Tuning a nanobody against an I36 family peptidase inhibitor

The starting design is a 126-residue nanobody that sets its CDR2 and CDR3 loops against strands of its target, a family I36 peptidase inhibitor from Actinomycetes. Every structure and binding outcome here is a computer prediction, not a measurement.

Target sequence: MTTTRKEAPRRRLGRLALVSGAALTLFAALPMSSAYADASGTFYYESATAGSQQIVDPPLHQCTLLYHATGASNQTNATARVYFDANCEREWGTLQPGQYSNNFGSKLYSVKFGS

Starting nanobody: QVQLVESGGGSVQAGGSLRLSCAASGNISSIENMGWFRQAPGKEREGVAALTTSGIFKYYADSVKGRFTVSLDNAKNTVYLQMNSLKPEDTALYYCAASGSGVRLYSPGGEGYDYWGQGTQVTVSA

Co-folded model of the target and the binder:
């Protein structure tokens, strides 16, 4: 995983942990937003196809892919907005810091942190 | 209408282990998540660990990650806290708590937890 060395606001290095088993590597954490900042903490989610997943220190204000997410626990310091589509366009709802949902009622495909 | 009874507290030297148990009874089908809190003398109560009753999600405070493990035995309606590598700063009265609303797993002071046990003392000597 190659680190982009852009600074100010600071970008946290590669919290794209290797996902377990057959899970695809998540490369969606491109630092595009105005903040260059990451949330602090971990967004845990369950994937229908890949089991337990996590996103460590996810980027703020950037659309990040989820692999068939069925539920999540937001243990970051930022609001997580979760979406039905892979492009952060059709909102399912939000998980405030500390909140969880065992079952979204659907498979969800993207998340954005920071409001 | 839910009763929580903790057990397993005691005294241990630093580096030792203890396992706390919390047996739930009553209207337990309404419980969505359970957790452990602790309060040391002169300090505010703090969350230690929690899990959903489905077992899907768990939470650990930073101060206990890697040392404590929370688990649930559904057959006994009992939640456990395995505490390894204990430190003197882990000394506290430990409370079991449960929530029927189930929205928030992490709760600093226990907001959102509706049912509370009476606590079990853990004392870790240097």
């Amino acid at each position: 995983m190659t680190t982009t060395r852009k600074e100010a606001p600071r970008r946290r290095l590669g919290r794209l942990a290797l996902v377990s088993g057959a899970a695809l590597t998540l490369f969606a954490a491109l630092p595009m937003s105005s903040a260059y900042a990451d949330a602090s903490g971990t967004f845990y989610y369950e994937s229908a196809t890949a089991g337990s997943q996590q996103i460590v220190d996810p980027p703020l204000h950037q659309c990040t892919l989820l692999y068939h997410a069925t539920g999540a626990s937001n243990q970051t310091n930022a609001t997580a907005r979760v979406y039905f589509d892979a492009n952060c366009e059709r909102e399912w709802g939000t998980l405030q810091p500390g909140q969880y949902s065992n079952n979204f009622g659907s498979k969800l495909y993207s998340v954005k942190f920071g409001s | 209408q839910v009763q929580l009874v903790e057990s397993g507290g005691g005294s241990v030297q630093a580096g030792g282990s203890l396992r706390l148990s919390c047996a739930a009874s009553g209207n337990i089908s309404s419980i969505e998540n359970m957790g452990w809190f602790r309060q040391a003398p002169g300090k505010e109560r703090e969350g230690v660990a929690a899990l959903t009753t489905s077992g899907i999600f768990k939470y650990y405070a930073d101060s206990v990650k890697g040392r404590f493990t929370v688990s649930l035995d559904n057959a006994k309606n009992t939640v456990y806290l395995q505490m390894n590598s204990l430190k003197p700063e882990d000394t506290a009265l430990y409370y079991c708590a449960a929530s029927g609303s189930g929205v928030r797993l992490y709760s600093p002071g226990g907001e959102g937890y509706d049912y509370w046990g009476q606590g079990t003392q853990v004392t870790v000597s240097a």

Residues are numbered sequentially along each chain, not by an antibody scheme. In CDR3, Val103 pairs backbone to backbone with target Tyr100, while Leu105 and Tyr106 do so with target Gly98. Binder Asn33, Thr52, Phe57 and Leu105 gather around target Tyr100, and CDR2 also reaches target Glu46 and Gln75.

The first candidate, F57L, sharply reduces predicted binding. In CDR2, Phe57 lies across target Tyr44, Glu46, Gly71, Ala72, Ser73 and Tyr100, whereas the leucine variant cannot be placed reliably. Leucine is still hydrophobic, but it probably cannot cover these strands as a flat ring does.

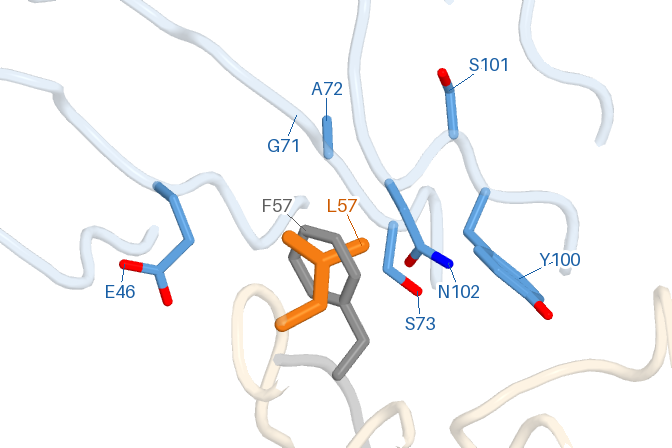
F57L beside target Glu46, Ser73 and Tyr100, with the old side chain gray, the new one orange and target residues blue. In every panel, a dashed line is a polar contact in that particular model; the discussion ignores those that don't recur across predictions.

With N33H/T52S/Y59D, predicted binding is reduced. Asn33 in CDR1 hydrogen-bonds to target Tyr100, while in CDR2 Thr52 touches that same residue and Tyr59 rests on target Gln75. The new arrangement is uncertain, and no single change can be blamed.

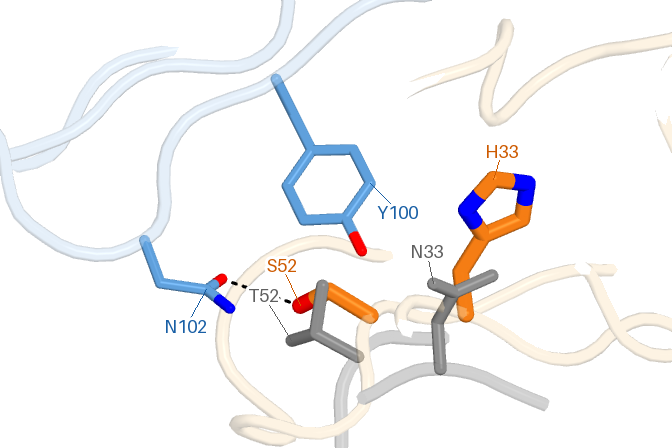
T52S and N33H near target Tyr100 and Asn102.

Y106R improves predicted binding. In CDR3, Tyr106 leans on target Gly98 and shares a backbone hydrogen bond with it. Arginine keeps that bond and adds one to the backbone of target Thr76, so its long, hydrogen-donating side chain may account for the gain. This becomes the best design so far.

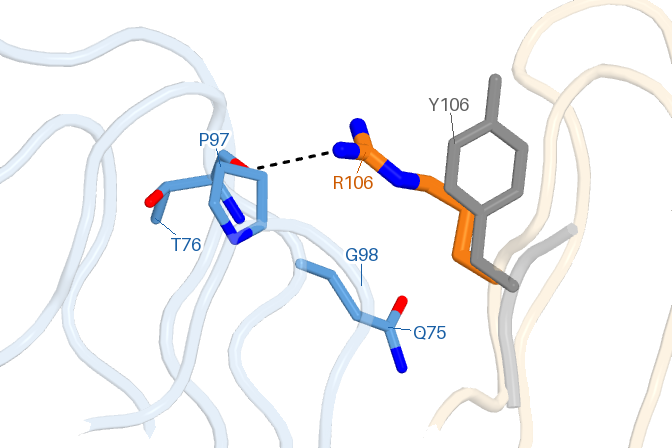
Y106R with target Gln75, Thr76 and Gly98.

L105M is predicted to destabilize the complex greatly. Binder Leu105 pairs with the backbone of target Gly98 and presses against Tyr100. Methionine yields no dependable pose, perhaps because a flexible, unbranched chain braces this part of CDR3 less well.

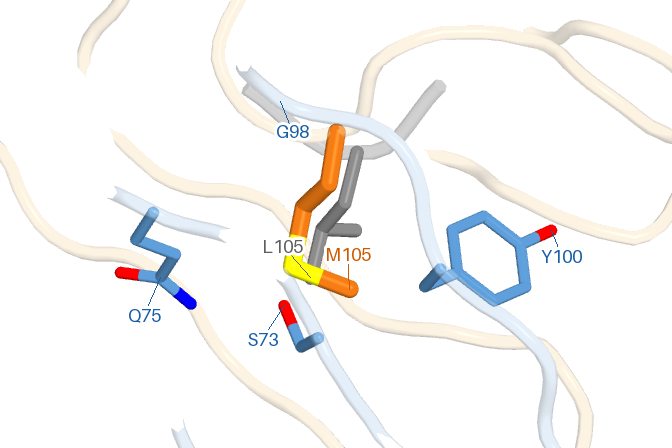
L105M among target Ser73, Gly98 and Tyr100.

Predicted binding falls steeply with G102V. The backbone of Gly102 in CDR3 hydrogen-bonds to target Tyr100, and where valine would sit is unresolved. Glycine allows tight spaces and backbone angles that a branched residue resists, either of which could matter here.

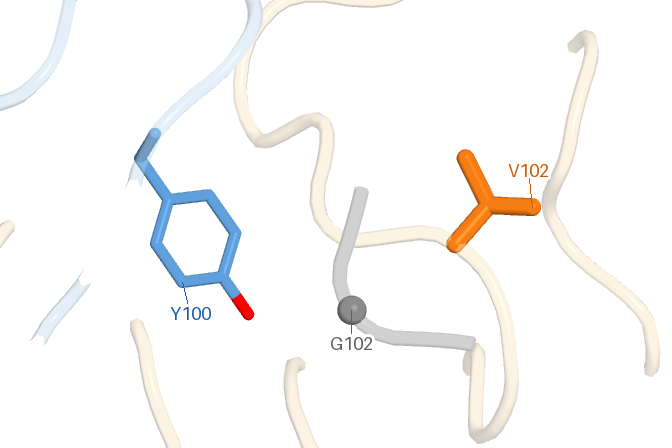
G102V overlaid on the earlier design's pose, beside target Tyr100.

I56T strongly reduces predicted binding. In the best design so far, Ile56 of CDR2 rests against target Glu46. The variant's contacts are uncertain, but a smaller, more polar threonine may cover the carbon portion of that glutamate poorly.

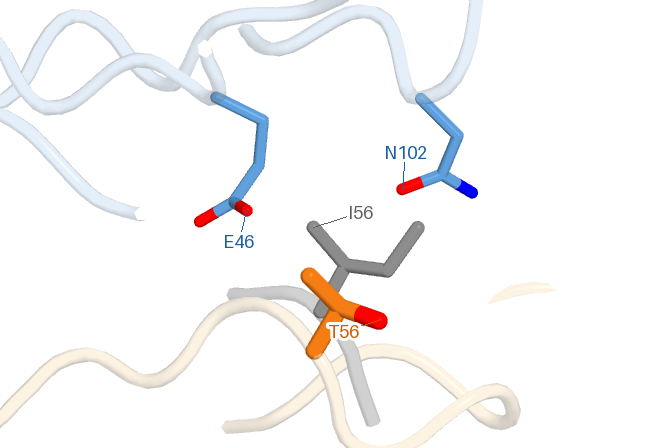
I56T superimposed on the earlier pose, with target Glu46 and Asn102.

For R104L, the prediction is a much less stable complex. Arg104 in CDR3 hydrogen-bonds to the backbone of target Pro97 and lies against Gly98. The model finds no convincing placement with leucine, whose side chain cannot make such a bond, a plausible reason for the loss.

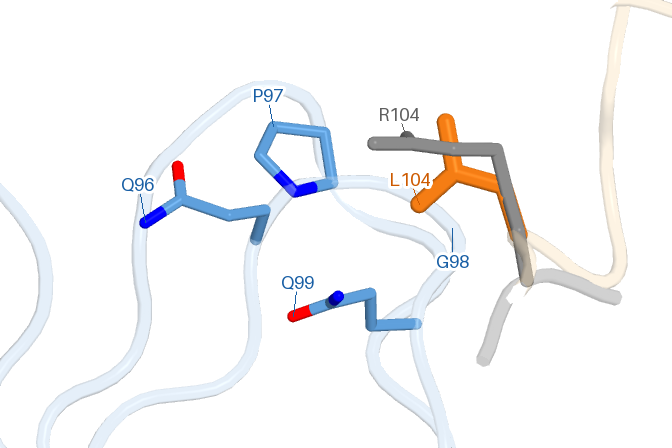
R104L near target Pro97, Gly98 and Gln99.

I56L/R104Y/R106Y greatly improves predicted binding. Binder Leu56 keeps the contact with target Glu46 and also reaches Asn102. Tyr104 gives up arginine's bond to target Pro97, lying instead along Gly98 and Gln99 and hydrogen-bonding to Gln99. Binder position 106 returns to tyrosine, trading its hydrogen bonds with target Thr76 and Gly98 for packing against Gln75 and Gly98.

Elsewhere, binder Ser54 gains a hydrogen bond to target Asn102, and binder Gly102 loses its bond to Tyr100. Aromatic rings may suit the surface over Gly98, where no side chain is in the way, but the credit cannot be divided among the changes. All three are carried forward in the new best design so far.

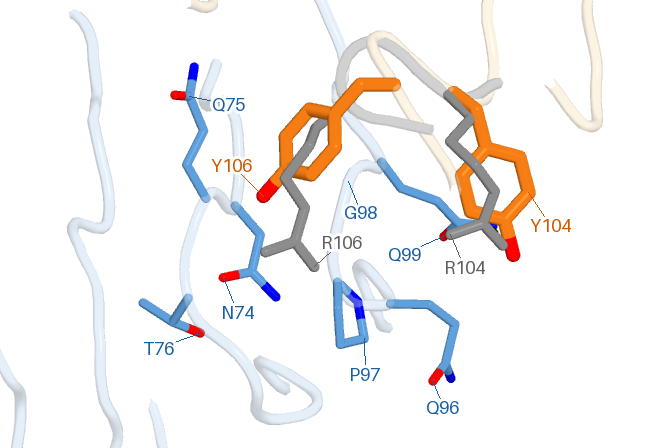
R104Y and R106Y with target Gln75, Thr76, Pro97, Gly98 and Gln99.

T52Q/Y59Q/V103L brings a large drop in predicted binding. Binder Thr52 and Tyr59 touch target Tyr100 and Gln75 respectively, and Val103 sits against Gln99 while pairing with the Tyr100 backbone. Threonine and valine favor extended backbones, which may be useful here, but without a trustworthy structure for the variant the cause stays open.

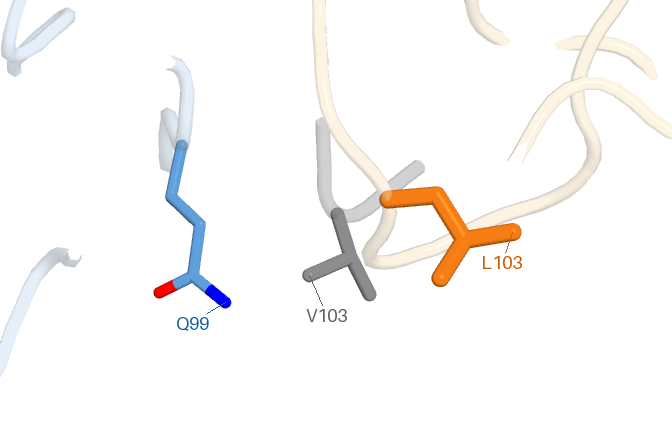
V103L laid over the earlier pose, next to target Gln99.

Y104E is predicted to destabilize the complex severely. Binder Tyr104 covers target Gly98 and Gln99 and hydrogen-bonds to the latter, while the glutamate variant has no settled position. Along with the leucine result, this suggests that the site prefers long reach combined with a hydrogen-bond donor, which arginine and tyrosine both offer.

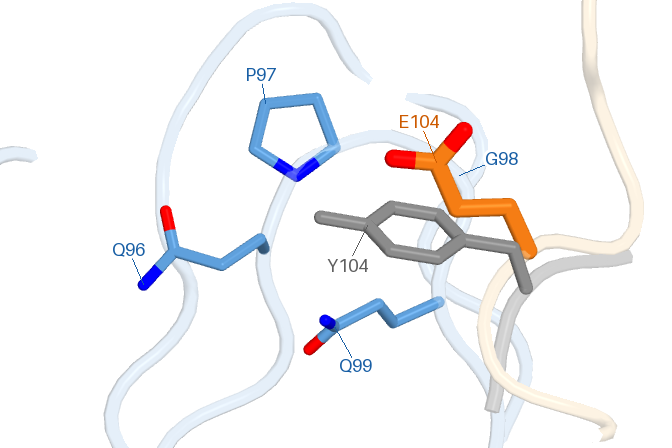
Y104E beside target Pro97, Gly98 and Gln99.

Under T52A/F57M/Y104W, predicted binding is much reduced. These changes replace the binder's threonine against target Tyr100, its ring over Tyr44, Glu46 and Gly71 to Ser73, and its tyrosine bonded to Gln99. The resulting geometry is unclear, and tryptophan cannot be judged apart from its companions.

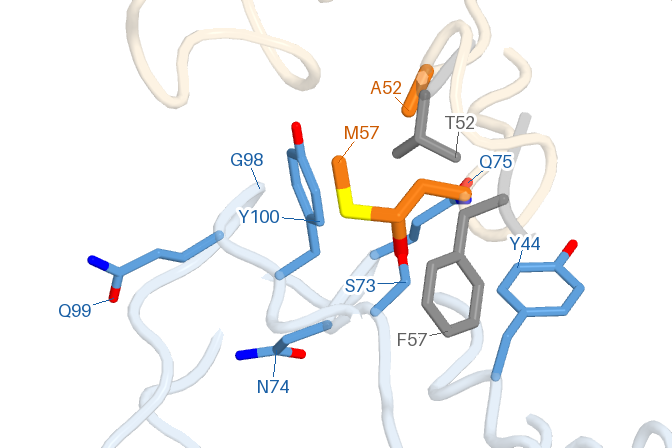
F57M and T52A with target Tyr44, Ser73 and Tyr100.

F57L, now made on the best design so far, again reduces predicted binding by a wide margin. Here binder Phe57 spans target Tyr44, Glu46 and Gly71 to Ser73, and leucine leaves the pose in doubt. The changes accepted since the start apparently do not make the ring dispensable.

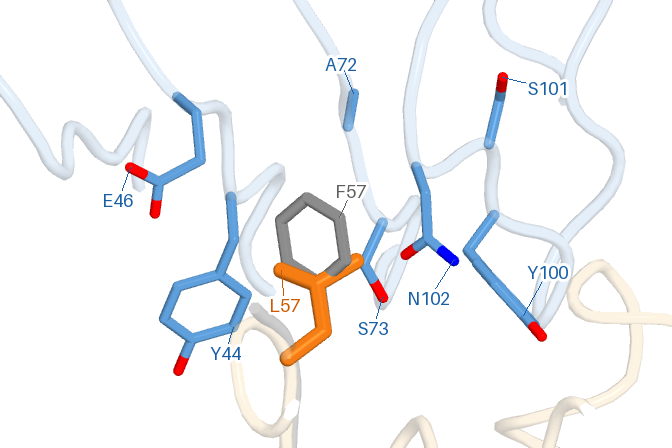
F57L overlaid on the earlier pose, near target Tyr44, Glu46 and Ser73.

The candidate T52S/F57L/L105S is predicted to be far less stable in complex. It trims binder Thr52 and Leu105, both against target Tyr100, and removes the Phe57 ring. No reliable pose emerges. F57L alone could explain the loss, so little can be learned about either serine.

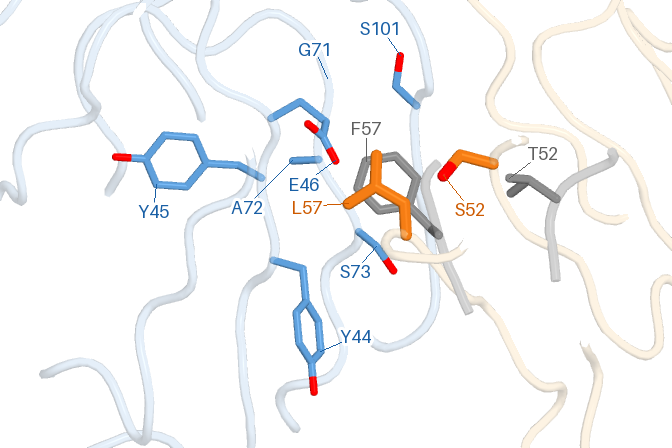
F57L and T52S among target Tyr44, Glu46 and Ser73.

K58T is predicted to stabilize the complex. Lysine and threonine at this CDR2 position make the same backbone hydrogen bond to target Gln75, so the contacts do not explain the gain. Threonine's preference for strands might steady the local backbone. The change is kept in the best design so far.

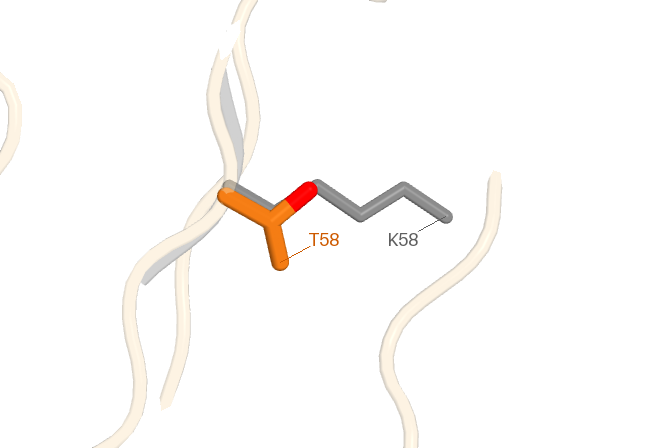
K58T, with no target residue near enough to be drawn.

S54D/F57L/Y106R lowers predicted binding substantially. Beforehand, binder Ser54 hydrogen-bonds to target Asn102, Phe57 covers its usual patch including Tyr100, and Tyr106 rests on Gln75 and Gly98. The new contacts cannot be assigned. Arg106 helped in an earlier setting, so F57L is the likelier culprit, though this candidate does not isolate it.

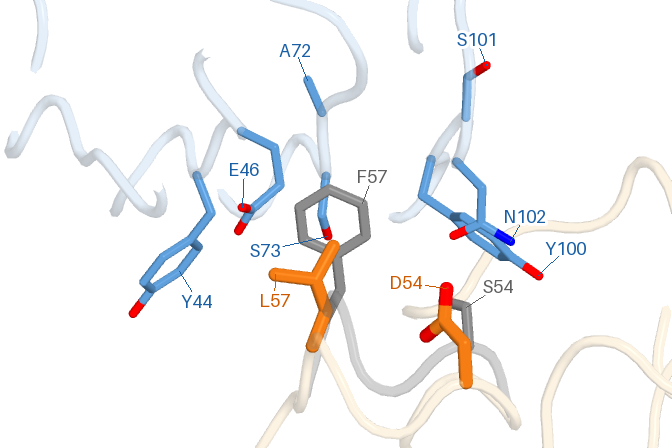
F57L and S54D superimposed on the earlier pose, with target Glu46, Tyr100 and Asn102.

With F57W/G102N/L105N, the complex is predicted to be heavily destabilized. Binder Gly102 by now only grazes target Tyr100, whereas Phe57 and Leu105 both sit against it. The variant cannot be positioned with any certainty. An oversized ring, a stiffer loop or a polar group in place of leucine could each contribute.

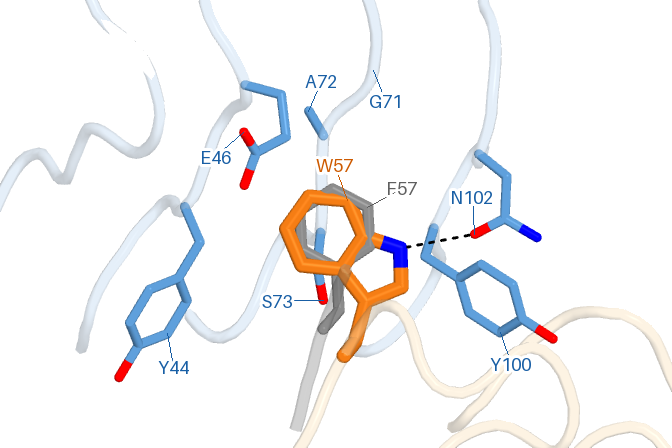
F57W beside target Tyr44, Glu46, Ser73 and Tyr100.

S54T/F57G/L105N leaves predicted binding greatly reduced. It alters the binder serine bonded to target Asn102, strips away the Phe57 side chain and makes the leucine against Tyr100 polar. The modelled pose is too doubtful to interpret, but lost hydrophobic packing would fit the earlier results.

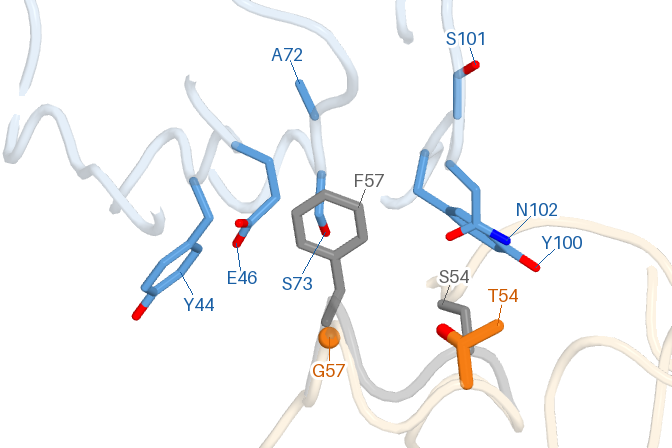
F57G and S54T laid over the earlier pose, near target Glu46, Tyr100 and Asn102.

The best design overall carries I56L/K58T/R104Y, with position 106 back at its original tyrosine. Its predicted binding is greatly improved over the start, and its interface is modelled with confidence.

Final nanobody: QVQLVESGGGSVQAGGSLRLSCAASGNISSIENMGWFRQAPGKEREGVAALTTSGLFTYYADSVKGRFTVSLDNAKNTVYLQMNSLKPEDTALYYCAASGSGVYLYSPGGEGYDYWGQGTQVTVSA

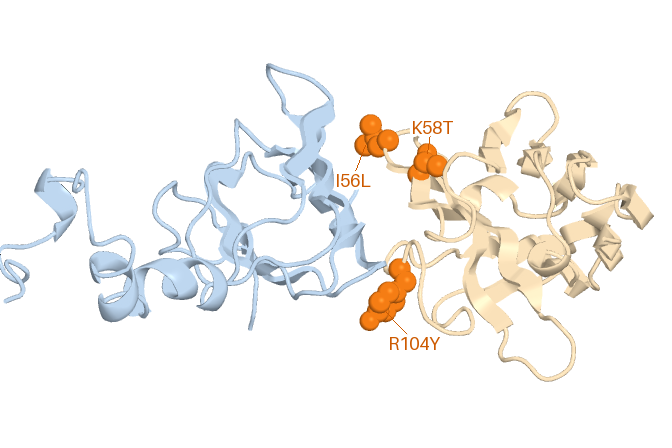
The whole final complex, with the target pale blue, the binder pale orange and side chains that differ from the start as orange spheres.

Against this target, the predictions favor a binder that pairs its CDR3 backbone with the strand from Gly98 to Tyr100, through Val103 and Leu105, and surrounds target Tyr100 with Asn33, Thr52, Phe57 and Leu105. The clearest side-chain preferences in the binder are phenylalanine at 57, leucine at 105, glycine at 102 and a long hydrogen-bond donor at 104, where tyrosine meets target Gln99. They also favor a branched hydrophobic residue at 56, against target Glu46, and threonine at 58. Binder Ser54, Tyr59 and Tyr106 complete the interface at target Asn102 and Gln75, although their individual worth is less certain, and arginine at 106 is favored in the starting background.

The changes to avoid, by these predictions, are removing the ring at 57, or putting threonine at 56, valine at 102, leucine or glutamate at 104, or methionine at 105. Even swaps that preserve hydrophobic character can be costly, which suggests that this surface selects for shape as well as chemistry.